A protein surface that mixes exposed backbone, hydrophobic side chains and charged groups poses a problem of compensation: a binder gains by covering nonpolar atoms, but pays for every polar group it takes out of water without supplying a new partner. The surface here belongs to a REP-associated tyrosine transposase from Rhodobacterales, and the binder is a 68-residue minibinder. All structures and binding outcomes described here are computed, and none has been measured.

Target sequence: MLARRSGASAPPPPKASNDFLTLPWFSEAMSNYIRPQIAGACVFFTVTLANRHSQLLTREIAALRAAVRRTKAERPFAIDAWVVLPDHMHCVWTLPDGDRDFSTRWSVIKARFSRAMPPTPRRPSHAARREHGIWQRRFWEHHLRSEADKTAAIRYCWINPVKHGLADRPEAWPYSSIHRDGPADWP

Starting binder: REISEEEFERILRAFRPFLRRYFRRHGRSPRVSAREFFELLEQFLRSLGIDDRYPPSDFYFRIFLRLA

Modelled complex:
């Protein structure tokens, strides 16, 4: 029995949780299917370190978890999926109707994580100093407009370490919400 | 540099024939593992001259979202 943690959202498909996709994208001209809208603002994010060769996010995962936990306590949101790679992360958030400001949430998370990092032995280059941080300035967001889109985004988070060649299968990567209903309380 | 919505749709539309040709050539049903899907997508994008750096933050996700 798969555990369900995504509160207000549909759980991922049980069991034949598959690496497999039905292709080609055949026209569903036979389909009158209208994708149901989902309540609340559900958003997919990619957030990336400035140094793309860094392993800082996974090395300092405890600091990242603490930054997110504290921010979530102050500015609530649901984490439907979260995968952390050495130099970037992906997540799916559901934001509350009364406060959908994900930009502030990310700004606070990034600041908290950065302040928790040990001092570097040397100053960054002038280009890095102009950016003043560990993080790329922009993050990417994509609004999810249906339960089908949300399910696909969650699945993308799970398979992303495989895409990057970091794991042979999704459950082999430890820094993933795919384990949320297992023994690890992630995140 | 970002890809326009019009260019994105053209690329997405062209990927389907690429996949059909691949499955026909290999005598396979149209079903792939996640790893194979991204390997094929990468192969396809390279054939179009699209640099990994160009679309890496969002592009693969958007393709996956449309085809999943």

The binder has three helices and a short strand. Its residues P30, V32 and A34 form backbone hydrogen bonds with the backbone of target L23, L21 and D19, respectively. Its second and third helices lie against a helical stretch of the target that includes Y156 and I159, and the third also reaches target F44, W140 and H142. Each design is made from, and compared with, the best one so far, called the reference.

## Design 1: F37H

F37H in the binder is expected to lower affinity for the target. F37, in the second helix, rests against target L21 and L23. Histidine keeps the L21 contact, hydrogen bonds to that residue's backbone and reaches target W25, but the binder shifts, and its P30 and V32 lose their backbone pairing. The new hydrogen bond probably cannot repay the cost of placing a more polar ring among leucines. The starting design remains the reference.

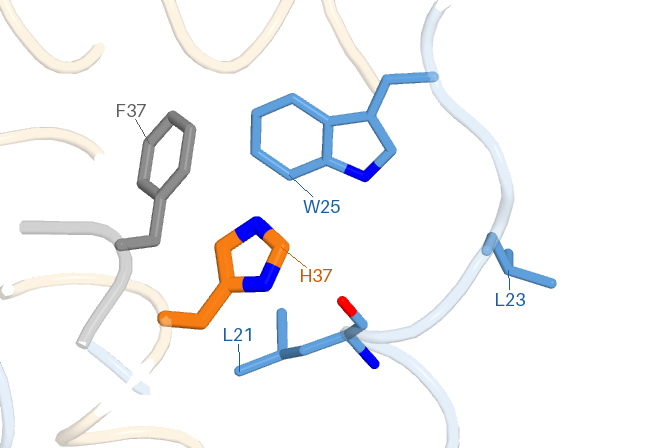
F37H beside target L21, L23 and W25, with the old side chain in gray, the new one in orange and target residues in blue. Each close-up shows one of several predicted models, with close polar atoms joined by dashes; the text counts only contacts that most of the models share.

## Design 2: F37Q

F37Q, compared with the reference, is predicted to reduce affinity sharply. The variant cannot be placed reliably on the target, so there are no new contacts to examine. Glutamine is polar, flexible and without a ring, which plausibly makes it a poorer partner than histidine for target L21 and L23. F37 stays.

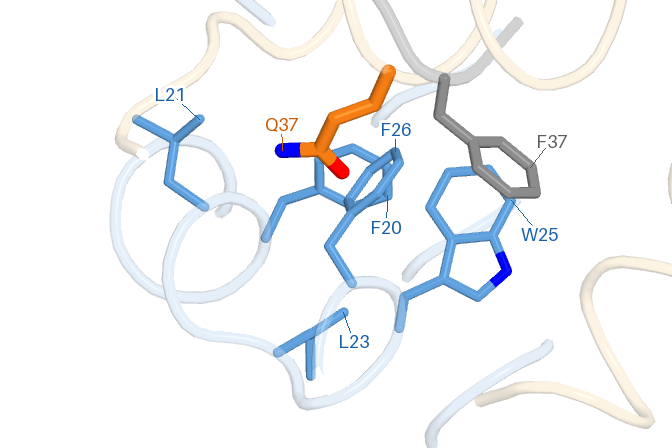
F37Q with target F20, L21, L23, W25 and F26.

## Design 3: S33N

It would seem that S33N leaves predicted affinity about where it was. Serine, on the binder's strand, touches target F20, whereas asparagine only grazes target L21. Neighbouring binder A34 also loses its backbone hydrogen bond to target D19, which suggests that this end of the pairing has some latitude. The substitution is not carried forward.

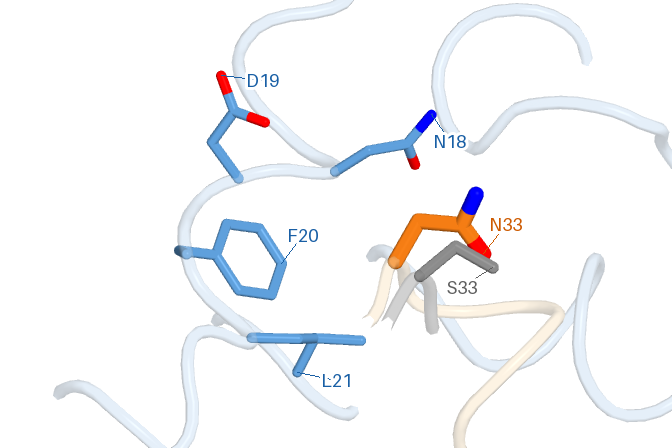
S33N alongside target N18, D19, F20 and L21.

## Design 4: F38I

F38I is best read as a loss for modelled binding. From the second helix, F38 spans target Y156, I159 and K163, while isoleucine misses Y156. The binder moves, bringing its A34 against target P170 but breaking the backbone bonds made by its P30 and A34. Both side chains are hydrophobic, so reach and shape are the likelier explanation. F38 is retained.

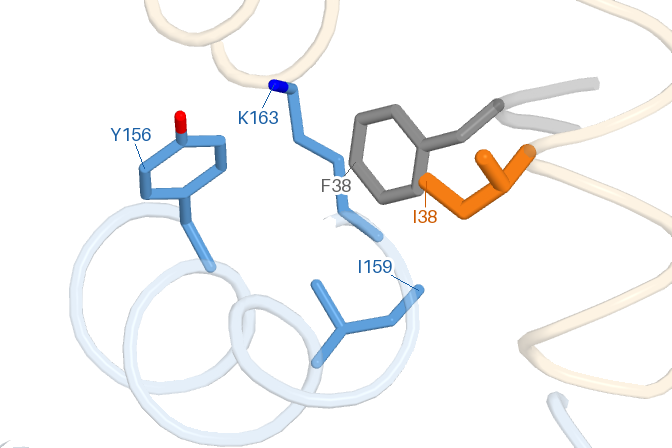
F38I facing target Y156, I159 and K163.

## Design 5: F61L

F61L is expected to weaken binding. F61 projects from the third helix into a pocket formed by target F44, H142, A153 and Y156. Leucine meets the same residues, and the binder even gains contacts elsewhere, so the contacts alone do not explain the result. A flat ring may fill this aromatic pocket more closely than a smaller, branched side chain. The reference is unchanged.

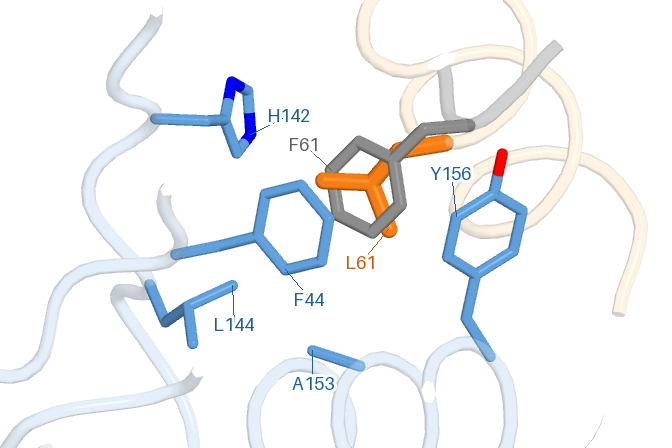
F61L among target F44, H142, L144, A153 and Y156.

## Design 6: D58E

Relative to the reference, D58E is predicted to enhance affinity. Both acids, in the third helix, lie against target W140, and binder L65 now also touches target A152. Glutamate keeps the charge and adds a methylene group, which may cover the indole ring better while leaving the carboxylate in water. This design becomes the reference.

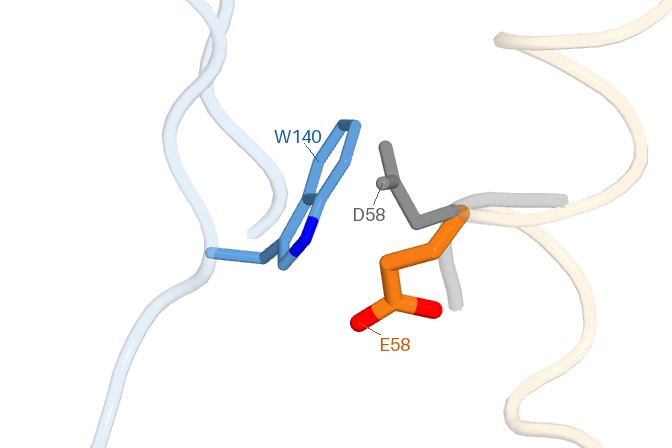
D58E next to target W140.

## Design 7: R62F

R62F appears to leave computed affinity lower. In the reference, this third-helix arginine leans on target W140. Phenylalanine keeps that contact and adds target H142, while binder A34 gains target V162 and binder F38 loses target Y156. The added contacts may not make up for the loss at F38, or the positive charge may matter in itself. R62 stays.

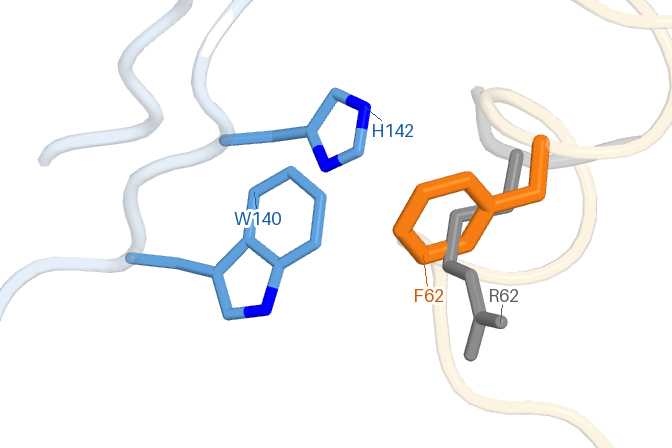
R62F near target W140 and H142.

## Design 8: S57E

S57E counts as a predicted gain for binding. Serine, in the third helix, only brushes target T46 and Y156. Glutamate extends to hydrogen bond with target H90, Y156, N160 and H164, and forms a salt bridge with target K163. A carboxylate is costly to remove from water, but this cluster of donors and positive charge seems to replace its solvent shell well. The new reference carries S57E and D58E.

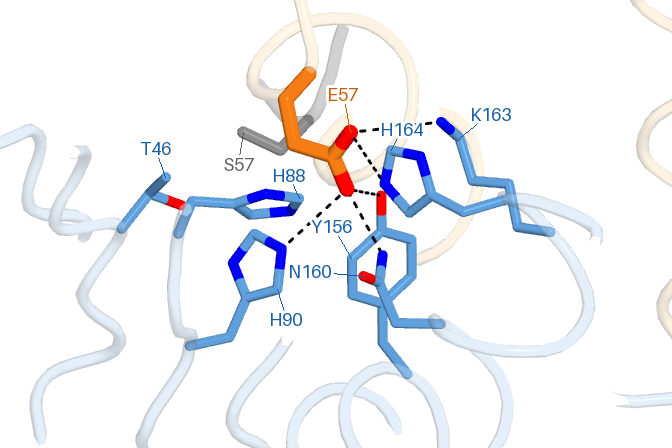
S57E with target T46, H88, H90, Y156, N160, K163 and H164.

## Design 9: R35E, F37A and L67V

Together, R35E, F37A and L67V are expected to lower affinity greatly. In the second helix, R35E reverses a charge and removes the salt bridge to target D168, while A37 still touches target L21 but offers only a methyl group. In the third helix, L67 lies against target W25 and hydrogen bonds to it through the backbone, whereas valine scarcely reaches it.

The binder shifts, and its first helix loses contacts with target W25 and F26. Any of the substitutions could contribute, and their effects cannot be separated. None is kept.

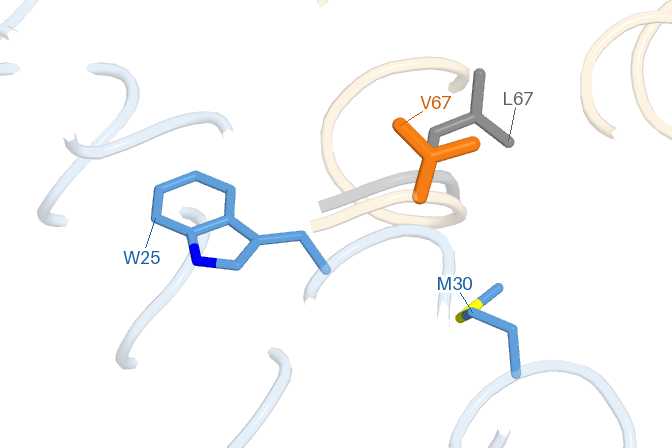
L67V near target W25 and M30.

## Design 10: P30G, F37Y and A68V

Compared with the reference, the combination of P30G, F37Y and A68V is predicted to strengthen binding. Glycine, in the loop before the binder's strand, preserves the backbone bond to target L23 but gives up proline's contact with target F26. Y37 rests on target L21 as phenylalanine does. At the binder's C terminus, valine settles against target A152, where alanine only skims target T22 and P24.

No single substitution can take the credit, although tyrosine fits the idea that position 37 prefers a large, mostly nonpolar ring. All three enter the reference.

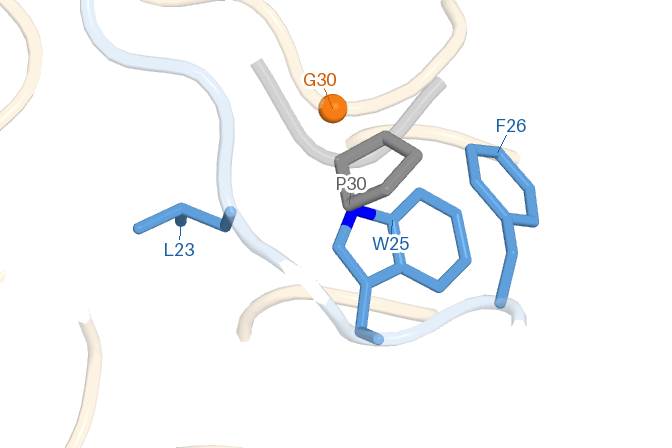
P30G beside target L23, W25 and F26.

## Design 11: R20A

It would seem that R20A leaves modelled affinity essentially unchanged. Arginine, in the first helix, lies against target W25, and alanine touches target F26 instead. Either the exchange is roughly even or neither contact contributes much. The reference keeps R20.

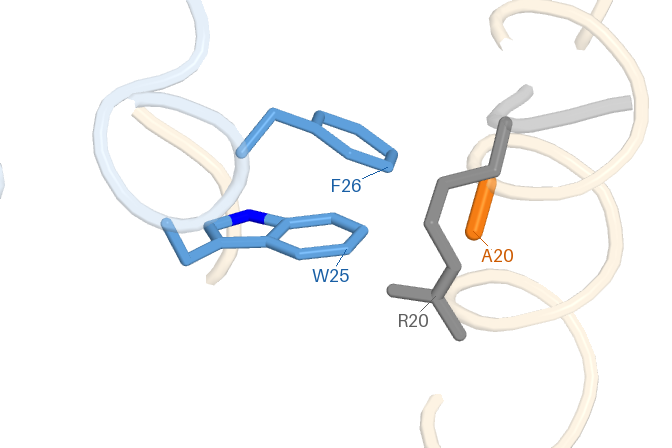
R20A with target W25 and F26.

## Design 12: E57Y

E57Y amounts to a predicted loss for binding. Tyrosine touches target T46, R52, H88, H90 and H164, and hydrogen bonds to R52 and H88. However, it abandons glutamate's hydrogen bonds to target Y156, N160 and H164 and the salt bridge to K163. Taken with the earlier serine, this suggests that the site rewards a well-placed negative charge more than a hydroxyl group or broad contact. E57 stays.

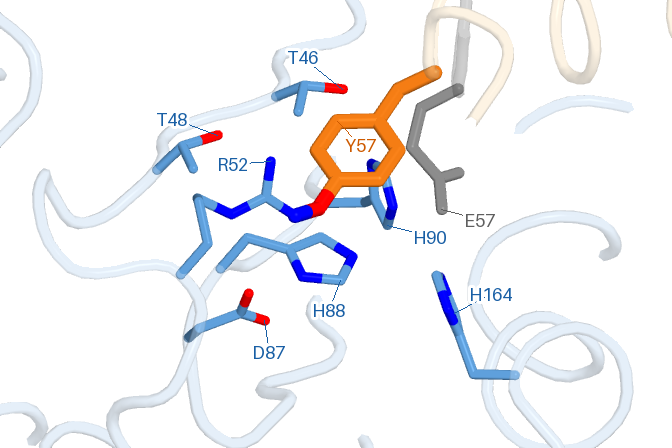
E57Y among target T46, R52, H88, H90 and H164.

## Design 13: S33T

S33T in the binder is expected to leave affinity intact. Serine makes only glancing contact with target D19 and F20 in the current reference, and threonine, with its extra methyl group, sits more fully against both. Since asparagine is also neutral, this strand position appears indifferent among small polar side chains. The reference is unchanged.

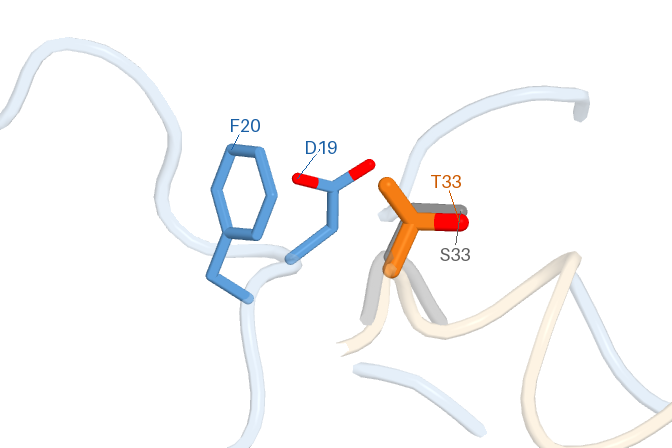
S33T alongside target D19 and F20.

## Design 14: R31K

Set against the reference, R31K is predicted to preserve affinity. Arginine lies along target F20, whereas lysine only grazes target L21 and T22. Elsewhere, binder R35 adds packing against target D168. As at position 33, the strand may contribute more through its backbone than through this side chain. The substitution is not adopted.

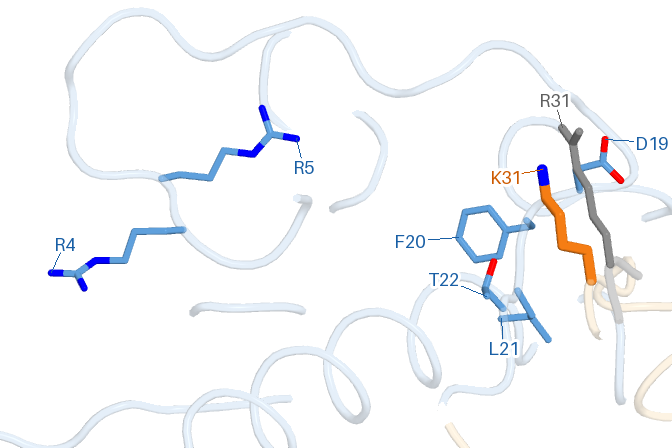
R31K with target R4, R5, D19, F20, L21 and T22.

## Design 15: L65Y

L65Y appears to leave predicted affinity far lower. Leucine, in the third helix, fits against target D149, A152 and A153. Tyrosine loses A153 and the binder is displaced: its R20 and F23 part from target W25 and L23, and its G30 loses the backbone bond to L23. The target's alanines allow a close approach between helices, probably leaving too little room for a long, rigid ring. L65 is retained.

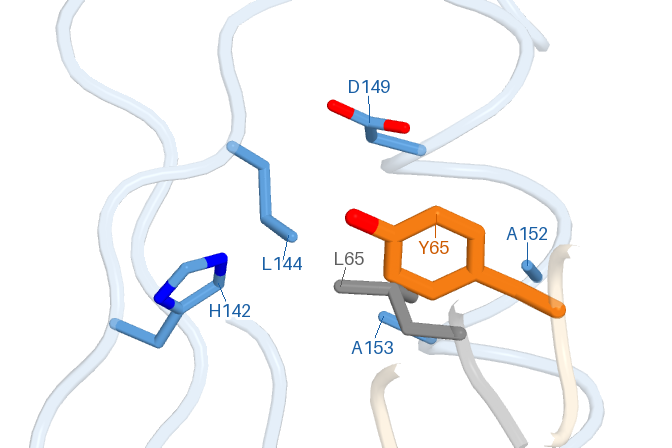
L65Y facing target H142, L144, D149, A152 and A153.

## Design 16: F61R

F61R is best read as a large loss for computed binding. Phenylalanine is enclosed by target F44, W140, H142, A153 and Y156, while the arginine variant yields no dependable bound arrangement. Burying a charge in this largely nonpolar pocket is the likely difficulty. Together with the milder loss for leucine, the result suggests that both hydrophobicity and ring shape matter. F61 stays.

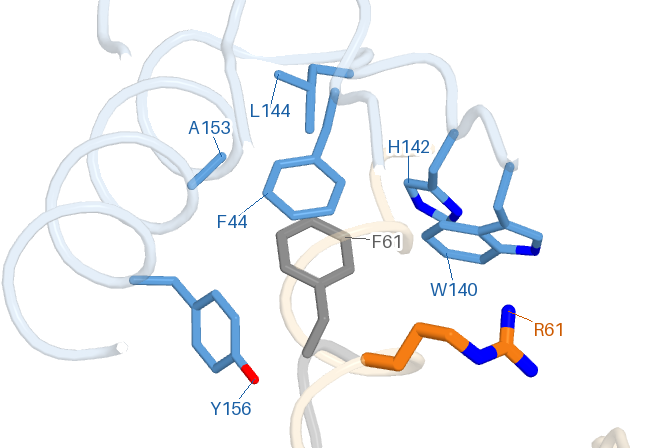
F61R laid onto the earlier design's pose, with target F44, W140, H142, L144, A153 and Y156.

## Design 17: F64L

F64L is expected to lower affinity for the target. From the third helix, F64 bridges the target's strand at L21 and its helix at A152, R155, Y156 and I159. Leucine retains only L21 and Y156, and adjacent binder L65 trades target A152 and A153 for H142. The smaller side chain seems unable to fill the space between strand and helix. The reference keeps F64.

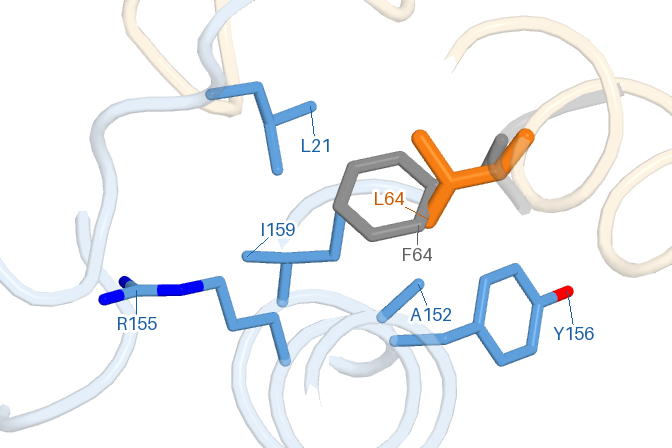
F64L among target L21, A152, R155, Y156 and I159.

## Design 18: F23L, L48R and Y60F

F23L, L48R and Y60F together are predicted to reduce affinity severely. In the first helix, F23L removes a contact with the target's L23. Position 48, in the second helix, has no lasting contact with the target as either leucine or arginine. In the third helix, Y60F keeps target K163 but loses target Y156.

The binder also shifts, separating its A34 from target V162 and its L65 from target A153. Lost packing may be responsible, or the new charge may disturb the binder's own fold, but no substitution is tested alone. None is carried forward.

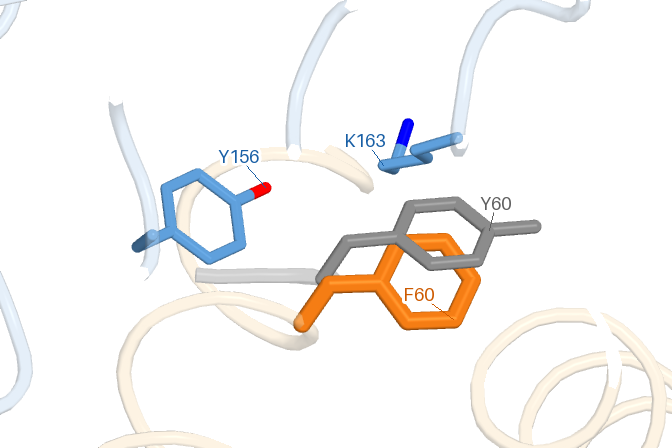
Y60F beside target Y156 and K163.

## The resulting binder

The best design overall is design 10, which carries P30G, F37Y, S57E, D58E and A68V. It is predicted to bind far better than the starting design, and its interface is modelled with confidence.

Final sequence: REISEEEFERILRAFRPFLRRYFRRHGRSGRVSAREYFELLEQFLRSLGIDDRYPPEEFYFRIFLRLV

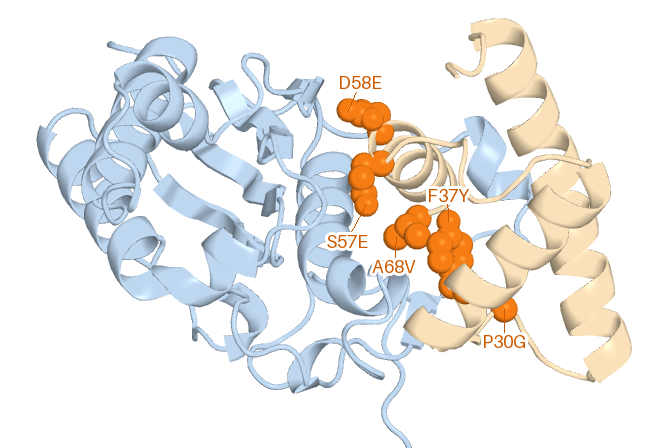
The whole final complex, with the target in pale blue, the binder in pale orange and the side chains that differ from the start as orange spheres.

The predictions favor an aromatic core on the binder: F61 in the pocket around target F44, H142 and Y156, F64 between target L21 and the helix, and F38 across target Y156, I159 and K163. Position 37 suits phenylalanine or tyrosine against target L21, while position 65 suits leucine against target A152 and A153. Beside this core, they favor glutamate at 57 to meet the target's polar cluster around N160, K163 and H164, and glutamate over aspartate at 58, next to target W140.

Backbone pairing through binder positions 30, 32 and 34 completes the modelled interface, and the intervening positions 31 and 33 tolerate conservative substitutions. The predictions argue against replacing the core rings with smaller aliphatic groups, placing histidine or glutamine at 37 or arginine at 61, and introducing rings at 57, 62 or 65, even where a ring touches more of the target.